The target was the hydrogenase assembly chaperone HypC/HupF, a small protein that assists the maturation of nickel-iron hydrogenases.

Target sequence: MCLAIPGKVKKIFNDRTAEIEIGGIIKNASLDLIPQVAVGDYVLLHAGFAIQVIDQKKALEIFRAWEGIID

Starting binder, a helical miniprotein of 74 residues: SEYEEALEKIENSDDPKEVAREEREKLEELGDSSMAHTLVILMMMLIIDAEDEEIAEEATEDLIEVLRRVVRNQ

Structure prediction before any mutation:
Amino acid sequence: MCLAIPGKVKKIFNDRTAEIEIGGIIKNASLDLIPQVAVGDYVLLHAGFAIQVIDQKKALEIFRAWEGIID
Amino acid sequence: SEYEEALEKIENSDDPKEVAREEREKLEELGDSSMAHTLVILMMMLIIDAEDEEIAEEATEDLIEVLRRVVRNQ
């Protein structure tokens, strides 16, 4: 089971790809699985795809879960 | 360390969004690829972007705890 990584949509291109900011790093991801997404949205990334749009409250919950596995 | 400085500033600030904005830029310049660093930056971004005060306050409290762990582990 692979981890899904949360990030913020910074830019969306015409070919249905986007630049996603993750901890200061920009990764390209496909939006083919969630075509209804806007710049500024938070998304979960998995295997080069954005798989889910999440709100700020959900993003915080995910970050809090990550807190338990750092060390 | 940059993390210890960020922790001190965020703990003592009345303006967590501005501190998060300033300290995120400094921490990004470190080029750290650890999961802990990534989480710190993501939490700072959430604080900066928070649409209401409750989210900003929760994220700030959580960021402080993460930073304390990072500093302790250095």

The site combined a helical face of the target, running from Gln56 to Ile70, with nearby strands bearing Lys8, Glu21, Ile22 and Tyr42 and a loop at Gly23 and Gly24. The binder met it mainly through its third and fourth helices. All structures and binding outcomes described here were computed, not measured. Each step edited the baseline, meaning the best binder so far, and edits were carried forward only where stated.

## Step 1: Position 55

Glutamine was put in place of Ile55, a fourth-helix residue that rested against target Gln56. The variant was predicted to lose much of its affinity. No reliable bound arrangement emerged, but a polar amide was probably a poor substitute for a hydrocarbon packing surface.

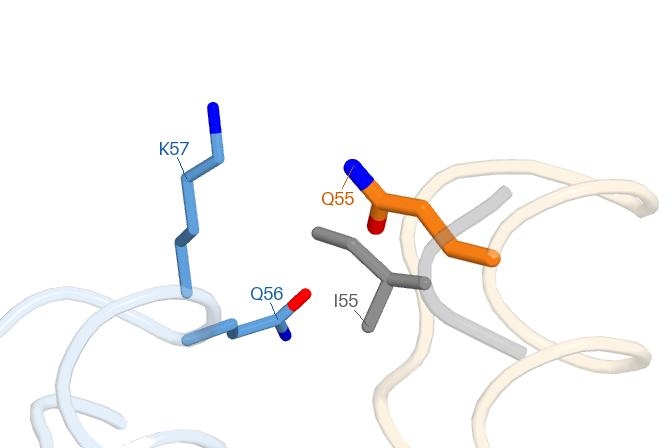
Glutamine (orange) in place of Ile55 (gray), overlaid on the earlier pose beside target Gln56 and Lys57 (blue). Throughout, dashed lines are the polar contacts of just the one model drawn; the text follows the consensus of the predictions, so the two can differ.

## Step 2: Position 24

Lysine was tried in place of Arg24, which formed a salt bridge from the second helix to target Glu21. The prediction was that binding would be improved, and the variant became the baseline. Lysine kept the bridge, while binder Met45 gained a backbone hydrogen bond to target Tyr42. The shorter cation may have let the surfaces settle differently.

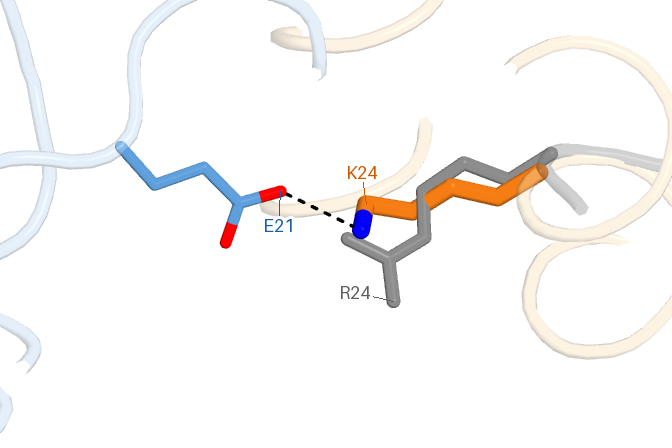
Lysine in place of Arg24, with target Glu21.

## Step 3: Position 39

Alanine went in place of Leu39, which lay among target Phe63, Trp66, Glu67 and Ile70. The computed verdict was severe impairment. The binder could not be placed with confidence, presumably because a methyl group left too much of this largely hydrophobic patch uncovered.

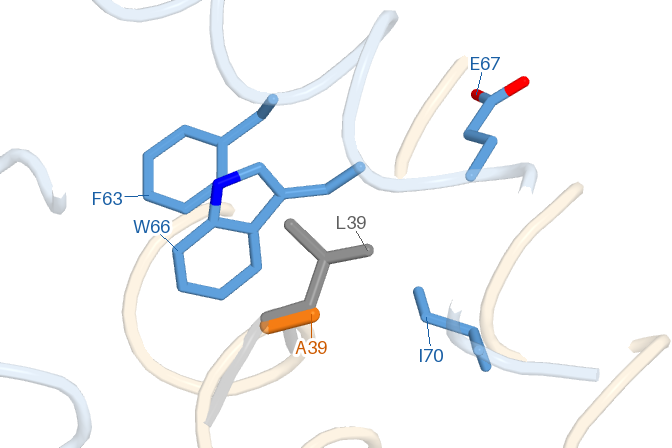
Alanine in place of Leu39, with target Phe63, Trp66, Glu67 and Ile70.

## Step 4: Positions 50, 51 and 73

This step put tyrosine in place of Ala50, glutamine in place of Glu51 and leucine in place of Asn73. In the binder's loop, Ala50 grazed target Gln56, which Glu51 engaged through packing and a backbone hydrogen bond. Asn73 brushed target Ile70 and Asp71. Together the edits sharply lowered predicted affinity. They left no dependable complex, and none could be blamed individually.

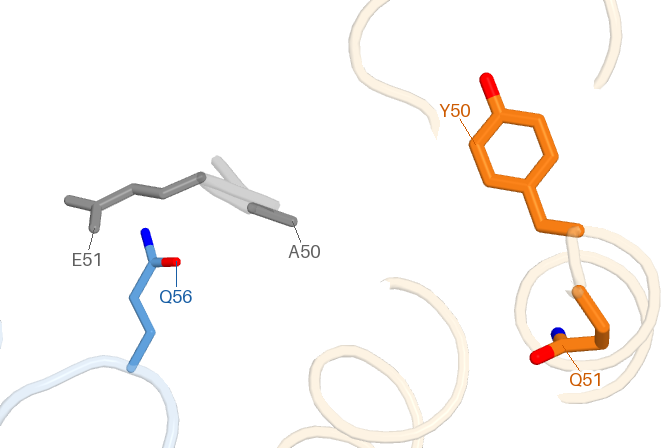
Tyrosine in place of Ala50 and glutamine in place of Glu51, overlaid on the earlier pose beside target Gln56.

## Step 5: Position 42

Isoleucine was put in place of Leu42, which reached from the third helix to target Ile22, Phe63 and Trp66. In the modelled complex, the variant bound less favorably than the baseline. Isoleucine touched target Gly23 and Phe63, and binder Met45 lost its backbone hydrogen bond. Branching close to the backbone probably fitted less well between the target's strand and helix.

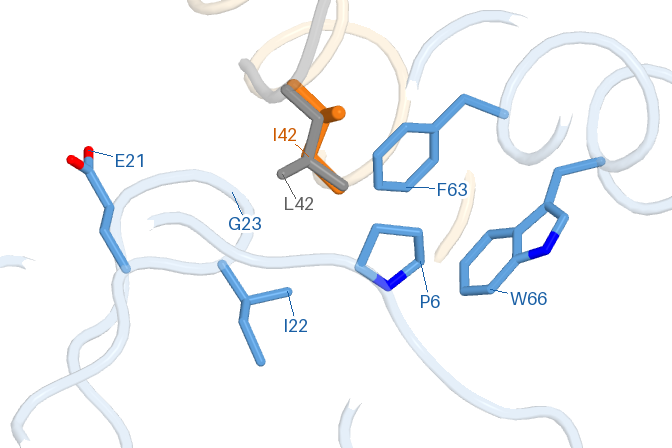
Isoleucine in place of Leu42, with target Ile22, Gly23, Phe63 and Trp66.

## Step 6: Positions 35, 39 and 58

The edits were glutamate in place of Met35, phenylalanine in place of Leu39 and arginine in place of Glu58. The first two original residues covered the patch around target Trp66, and the third paired with target Arg64. The variant suffered a large loss of predicted affinity, and its placement was uncertain. Charge on a hydrophobic surface, crowding and repulsion were all plausible causes, but could not be separated.

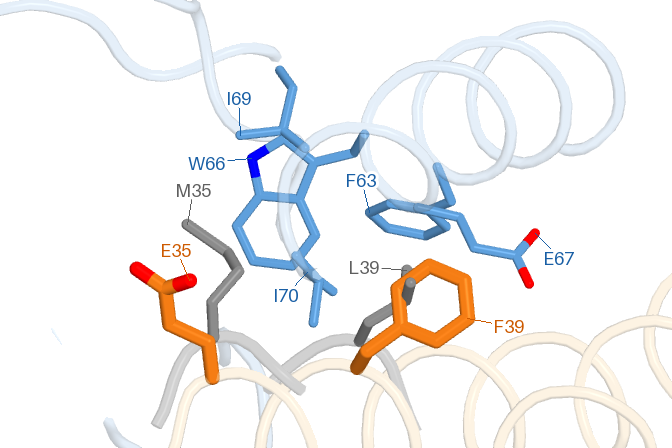
Phenylalanine in place of Leu39 and glutamate in place of Met35, with target Phe63, Trp66, Ile69 and Ile70.

## Step 7: Position 45

Glutamate went in place of Met45, which lay across target Lys8, Glu21 and Tyr42. Modelling indicated that binding would be compromised. The glutamate hydrogen-bonded to the backbone of target Gly24, but left Lys8 and Tyr42 and sat near the target's negative Glu21. Lost packing and repulsion probably outweighed the new bond.

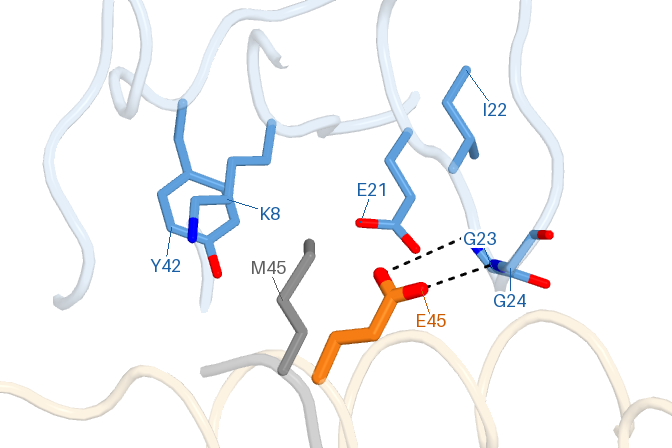
Glutamate in place of Met45, with target Lys8, Glu21, Gly24 and Tyr42.

## Step 8: Position 55

Leucine was tried in place of Ile55, the neighbor of target Gln56. The predicted verdict was improvement, and the edit joined Lys24 in the baseline. Leucine reached target Leu60 as well as Gln56. Binder Ala59 also met target Leu60, and binder Leu46 met target Tyr42, although the backbone bond from Met45 disappeared. Moving the branch outward apparently extended the hydrophobic packing.

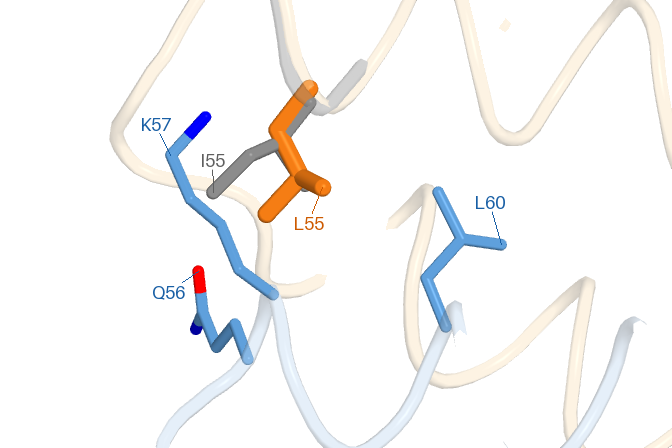
Leucine in place of Ile55, with target Gln56, Lys57 and Leu60.

## Step 9: Position 55

Phenylalanine was put in place of Leu55, which contacted target Gln56 and Leu60. The edit lowered computed affinity. The ring kept both partners and added target Lys57, so the contacts alone did not explain the loss. Its rigid bulk may have fitted less comfortably.

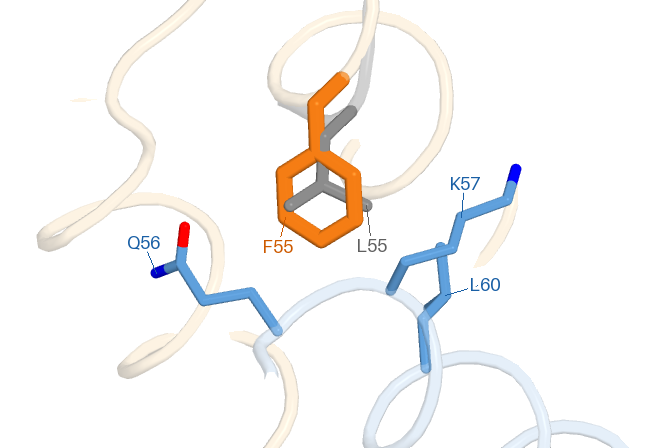
Phenylalanine in place of Leu55, with target Gln56, Lys57 and Leu60.

## Step 10: Positions 43, 55 and 59

This step combined tryptophan in place of Met43, threonine in place of Leu55 and phenylalanine in place of Ala59. Met43 had touched target Phe63, Leu55 target Gln56 and Leu60, and Ala59 that same Leu60. In simulation, the variant bound far less favorably than the baseline.

Both new rings reached target Leu60, while threonine only skimmed target Gln56. Binder Leu42 parted from target Trp66, and binder Glu58 lost its bridge to target Arg64. The rings may have displaced their neighbors, though no edit's share was isolated.

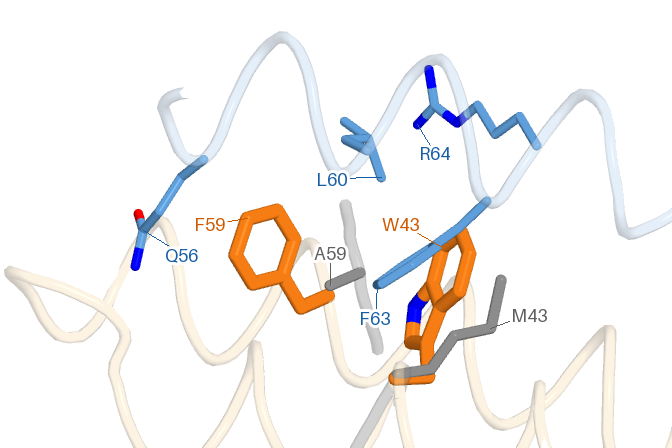
Tryptophan in place of Met43 and phenylalanine in place of Ala59, with target Gln56, Leu60, Phe63 and Arg64.

## Step 11: Position 49

Glutamate went in place of Asp49, which held target Lys8 by a salt bridge, Tyr42 by a hydrogen bond and Gln56 by a backbone hydrogen bond. The variant lost predicted affinity heavily. All those interactions persisted, and only the packing of binder Leu46 against target Tyr42 vanished, which hardly explained so large an effect. The extra methylene may have strained the network.

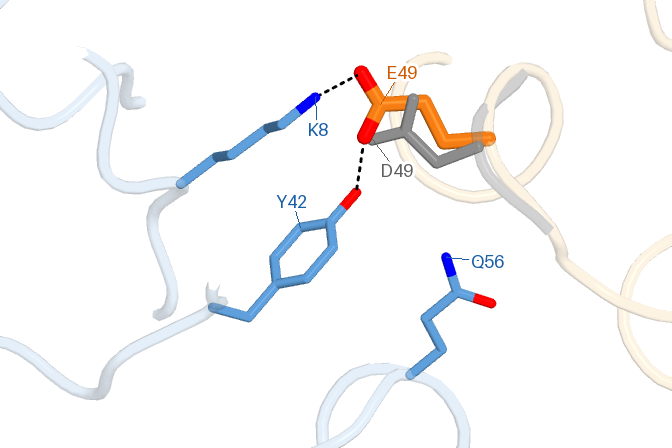
Glutamate in place of Asp49, with target Lys8, Tyr42 and Gln56.

## Step 12: Positions 28, 42 and 52

The edits were tryptophan in place of Glu28, tyrosine in place of Leu42 and asparagine in place of Asp52. Glu28 lay on target Gly24 near Glu21, Leu42 met target Ile22, Gly23, Phe63 and Trp66, and Asp52 had no steady partner. The calculation suggested that binding would be badly compromised. It gave no trustworthy arrangement, and although tyrosine's bulk was a plausible cause, this step alone could not assign blame.

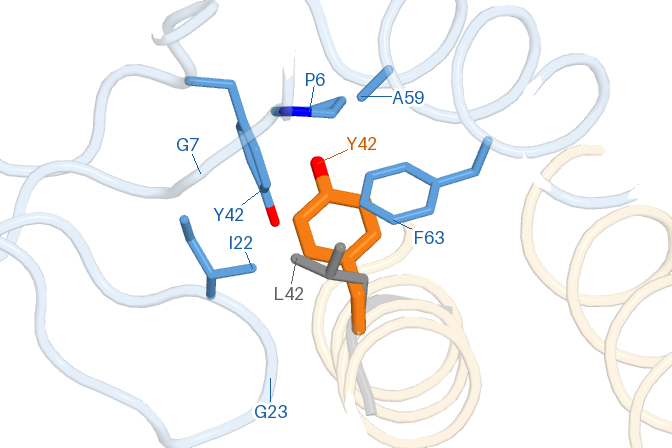
Tyrosine in place of binder Leu42, with target Pro6, Ile22, Gly23 and Phe63.

## Step 13: Position 69

Lysine was put in place of Arg69, which bridged from the fourth helix to target Asp71. The computed verdict was essentially no change, and the baseline kept arginine. Lysine still touched target Asp71 but paired with target Glu67, apparently trading one salt bridge for another of similar worth.

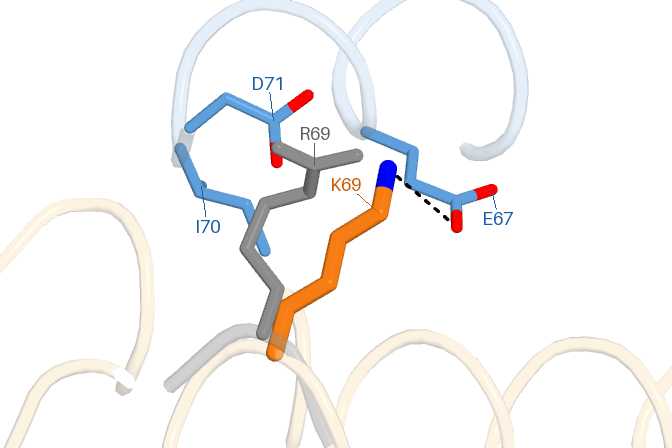
Lysine in place of Arg69, with target Glu67, Ile70 and Asp71.

## Step 14: Position 42

Tyrosine alone went in place of Leu42, amid target Ile22, Gly23, Phe63 and Trp66. The edit greatly lowered predicted affinity and left the complex poorly defined. Tyrosine was therefore sufficient for a loss like that in step 12, probably because this space could not house a rigid ring with a polar tip.

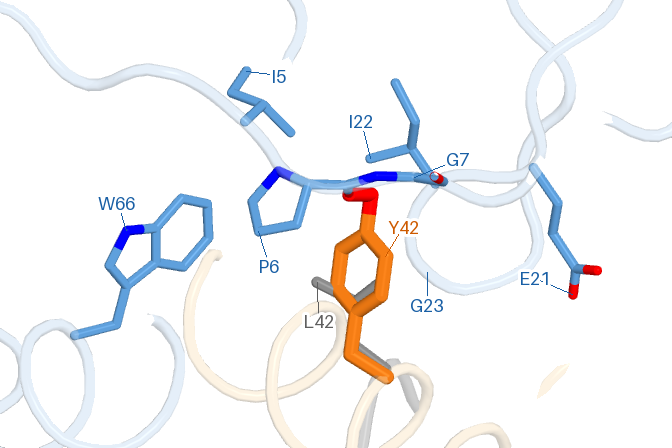
Tyrosine in place of binder Leu42, with target Pro6, Ile22, Gly23 and Trp66.

## Step 15: Position 51

Asparagine was tried in place of Glu51, a loop residue by then in only faint contact with target Gln56. The modelled variant bound about as favorably as the baseline and was not retained. It formed a backbone hydrogen bond with target Gln56, which seemingly added little.

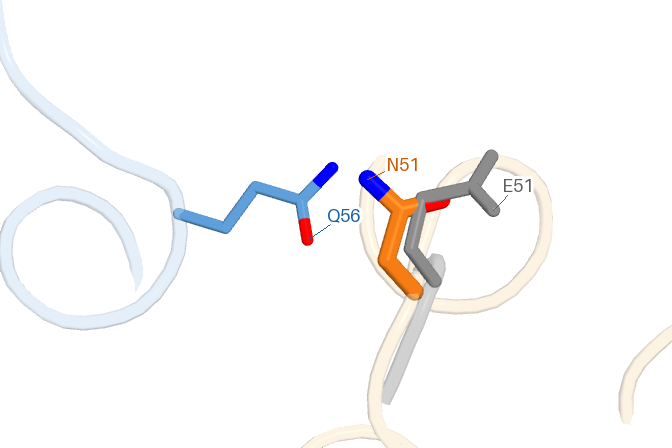
Asparagine in place of Glu51, with target Gln56.

## Step 16: Positions 42, 65 and 69

This step put methionine in place of Leu42, arginine in place of Glu65 and lysine in place of Arg69. Leu42 sat among target Ile22, Gly23, Phe63 and Trp66, Glu65 grazed target Glu67, and Arg69 paired with target Asp71. The variant gained predicted affinity, and all three edits entered the baseline.

Methionine kept leucine's partners except Trp66, while both new cations formed salt bridges with target Glu67, despite binder Arg65 lying near target Arg64. Better charge pairing or methionine's flexibility may have helped. Lysine alone had been neutral, but the credit could not be divided further.

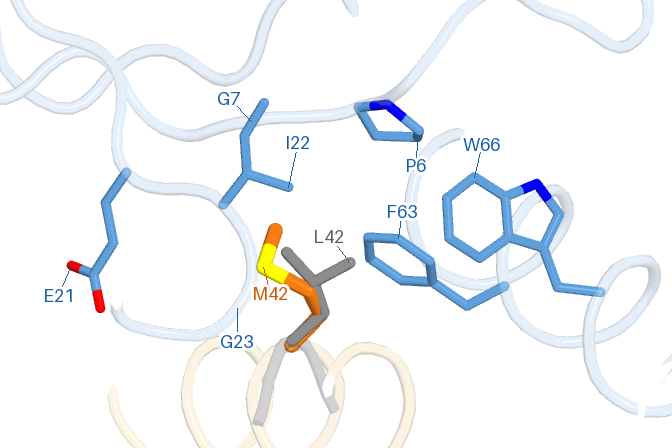
Methionine in place of Leu42, with target Pro6, Ile22, Gly23, Phe63 and Trp66.

## Step 17: Position 62

Leucine went in place of Asp62, a fourth-helix salt-bridge partner of target Arg64. Binding was expected to be improved, and the edit was carried forward. Leucine lay against target Phe63, Arg64 and Glu67, and binder Thr38 reached target Trp66. Covering the aromatic ring and the hydrocarbon stems of charged residues probably repaid the lost bridge, especially as binder Glu58 still paired with target Arg64.

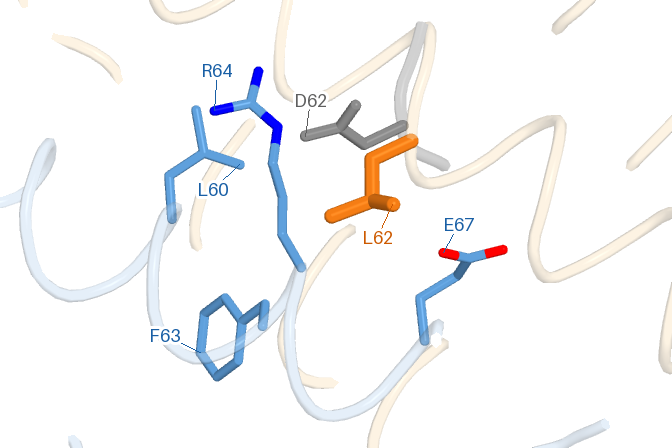
Leucine in place of Asp62, with target Leu60, Phe63, Arg64 and Glu67.

## Step 18: Position 36

Serine was put in place of Ala36, which rested on target Ile70. The predicted verdict was no appreciable change, so alanine stayed. Serine made only glancing contact there, suggesting that this packing at the rim contributed little.

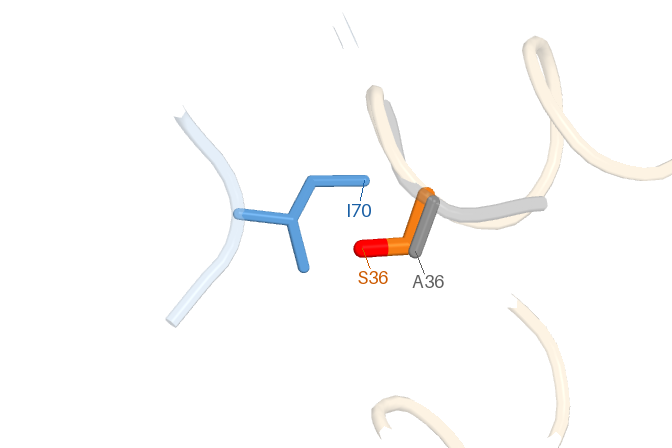
Serine in place of Ala36, with target Ile70.

## Step 19: Position 49

Asparagine went in place of Asp49, the partner of target Lys8, Tyr42 and Gln56. The edit lowered computed affinity steeply. The salt bridge to target Lys8 became a hydrogen bond, and the bond to target Tyr42 was lost, although the backbone bond with Gln56 survived. Since the two side chains are nearly the same size, the charged carboxylate was probably what mattered.

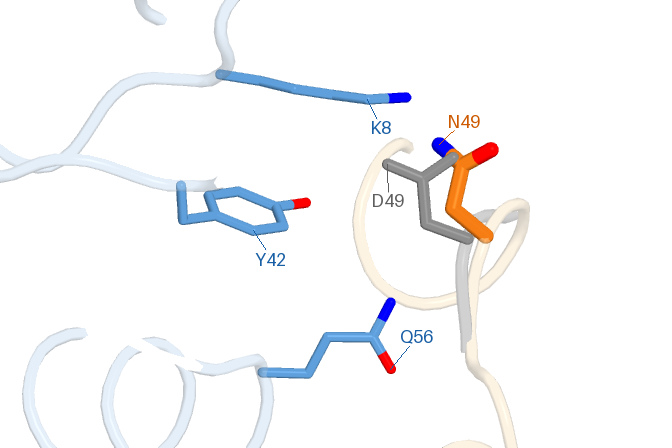
Asparagine in place of Asp49, with target Lys8, Tyr42 and Gln56.

## What the target favored

The best design was that of step 17, with a confidently modelled interface and far better predicted binding than the start. It differed by Lys24, Met42, Leu55, Leu62, Arg65 and Lys69.

Final sequence: SEYEEALEKIENSDDPKEVAREEKEKLEELGDSSMAHTLVIMMMMLIIDAEDEELAEEATELLIRVLRKVVRNQ

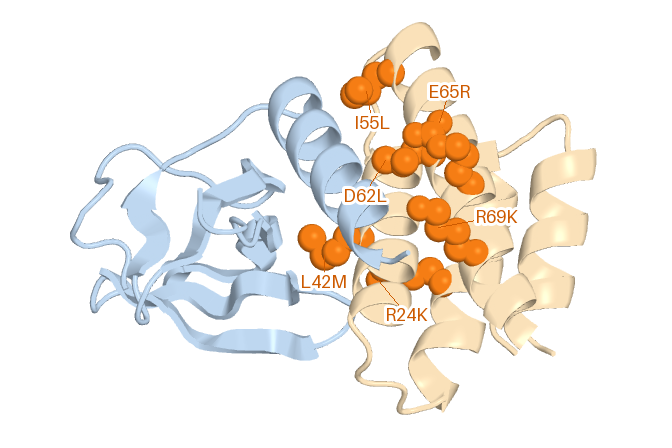
The final complex, with the target pale blue, the binder pale orange and the side chains that differ from the start as orange spheres.

The predictions favored a nonpolar, nonaromatic core on the binder: Leu39 against target Phe63 and Trp66, methionine or leucine at 42 beside target Ile22, Leu55 reaching target Leu60, and Leu62 covering target Phe63. On the strand side, they favored Met45 across target Lys8 and Tyr42, and specifically aspartate at 49, where both length and charge appeared to count.

Around that core, the preferred design matched charges, with binder Lys24 facing target Glu21, binder Glu58 facing target Arg64, and cations at 65 and 69 facing target Glu67. Binder positions 36, 51 and 69 tolerated the modest edits tried. The predictions argued against shrinking Leu39, isoleucine or tyrosine at 42, an acid at 45, a polar or aromatic residue at 55, and even conservative replacement of Asp49.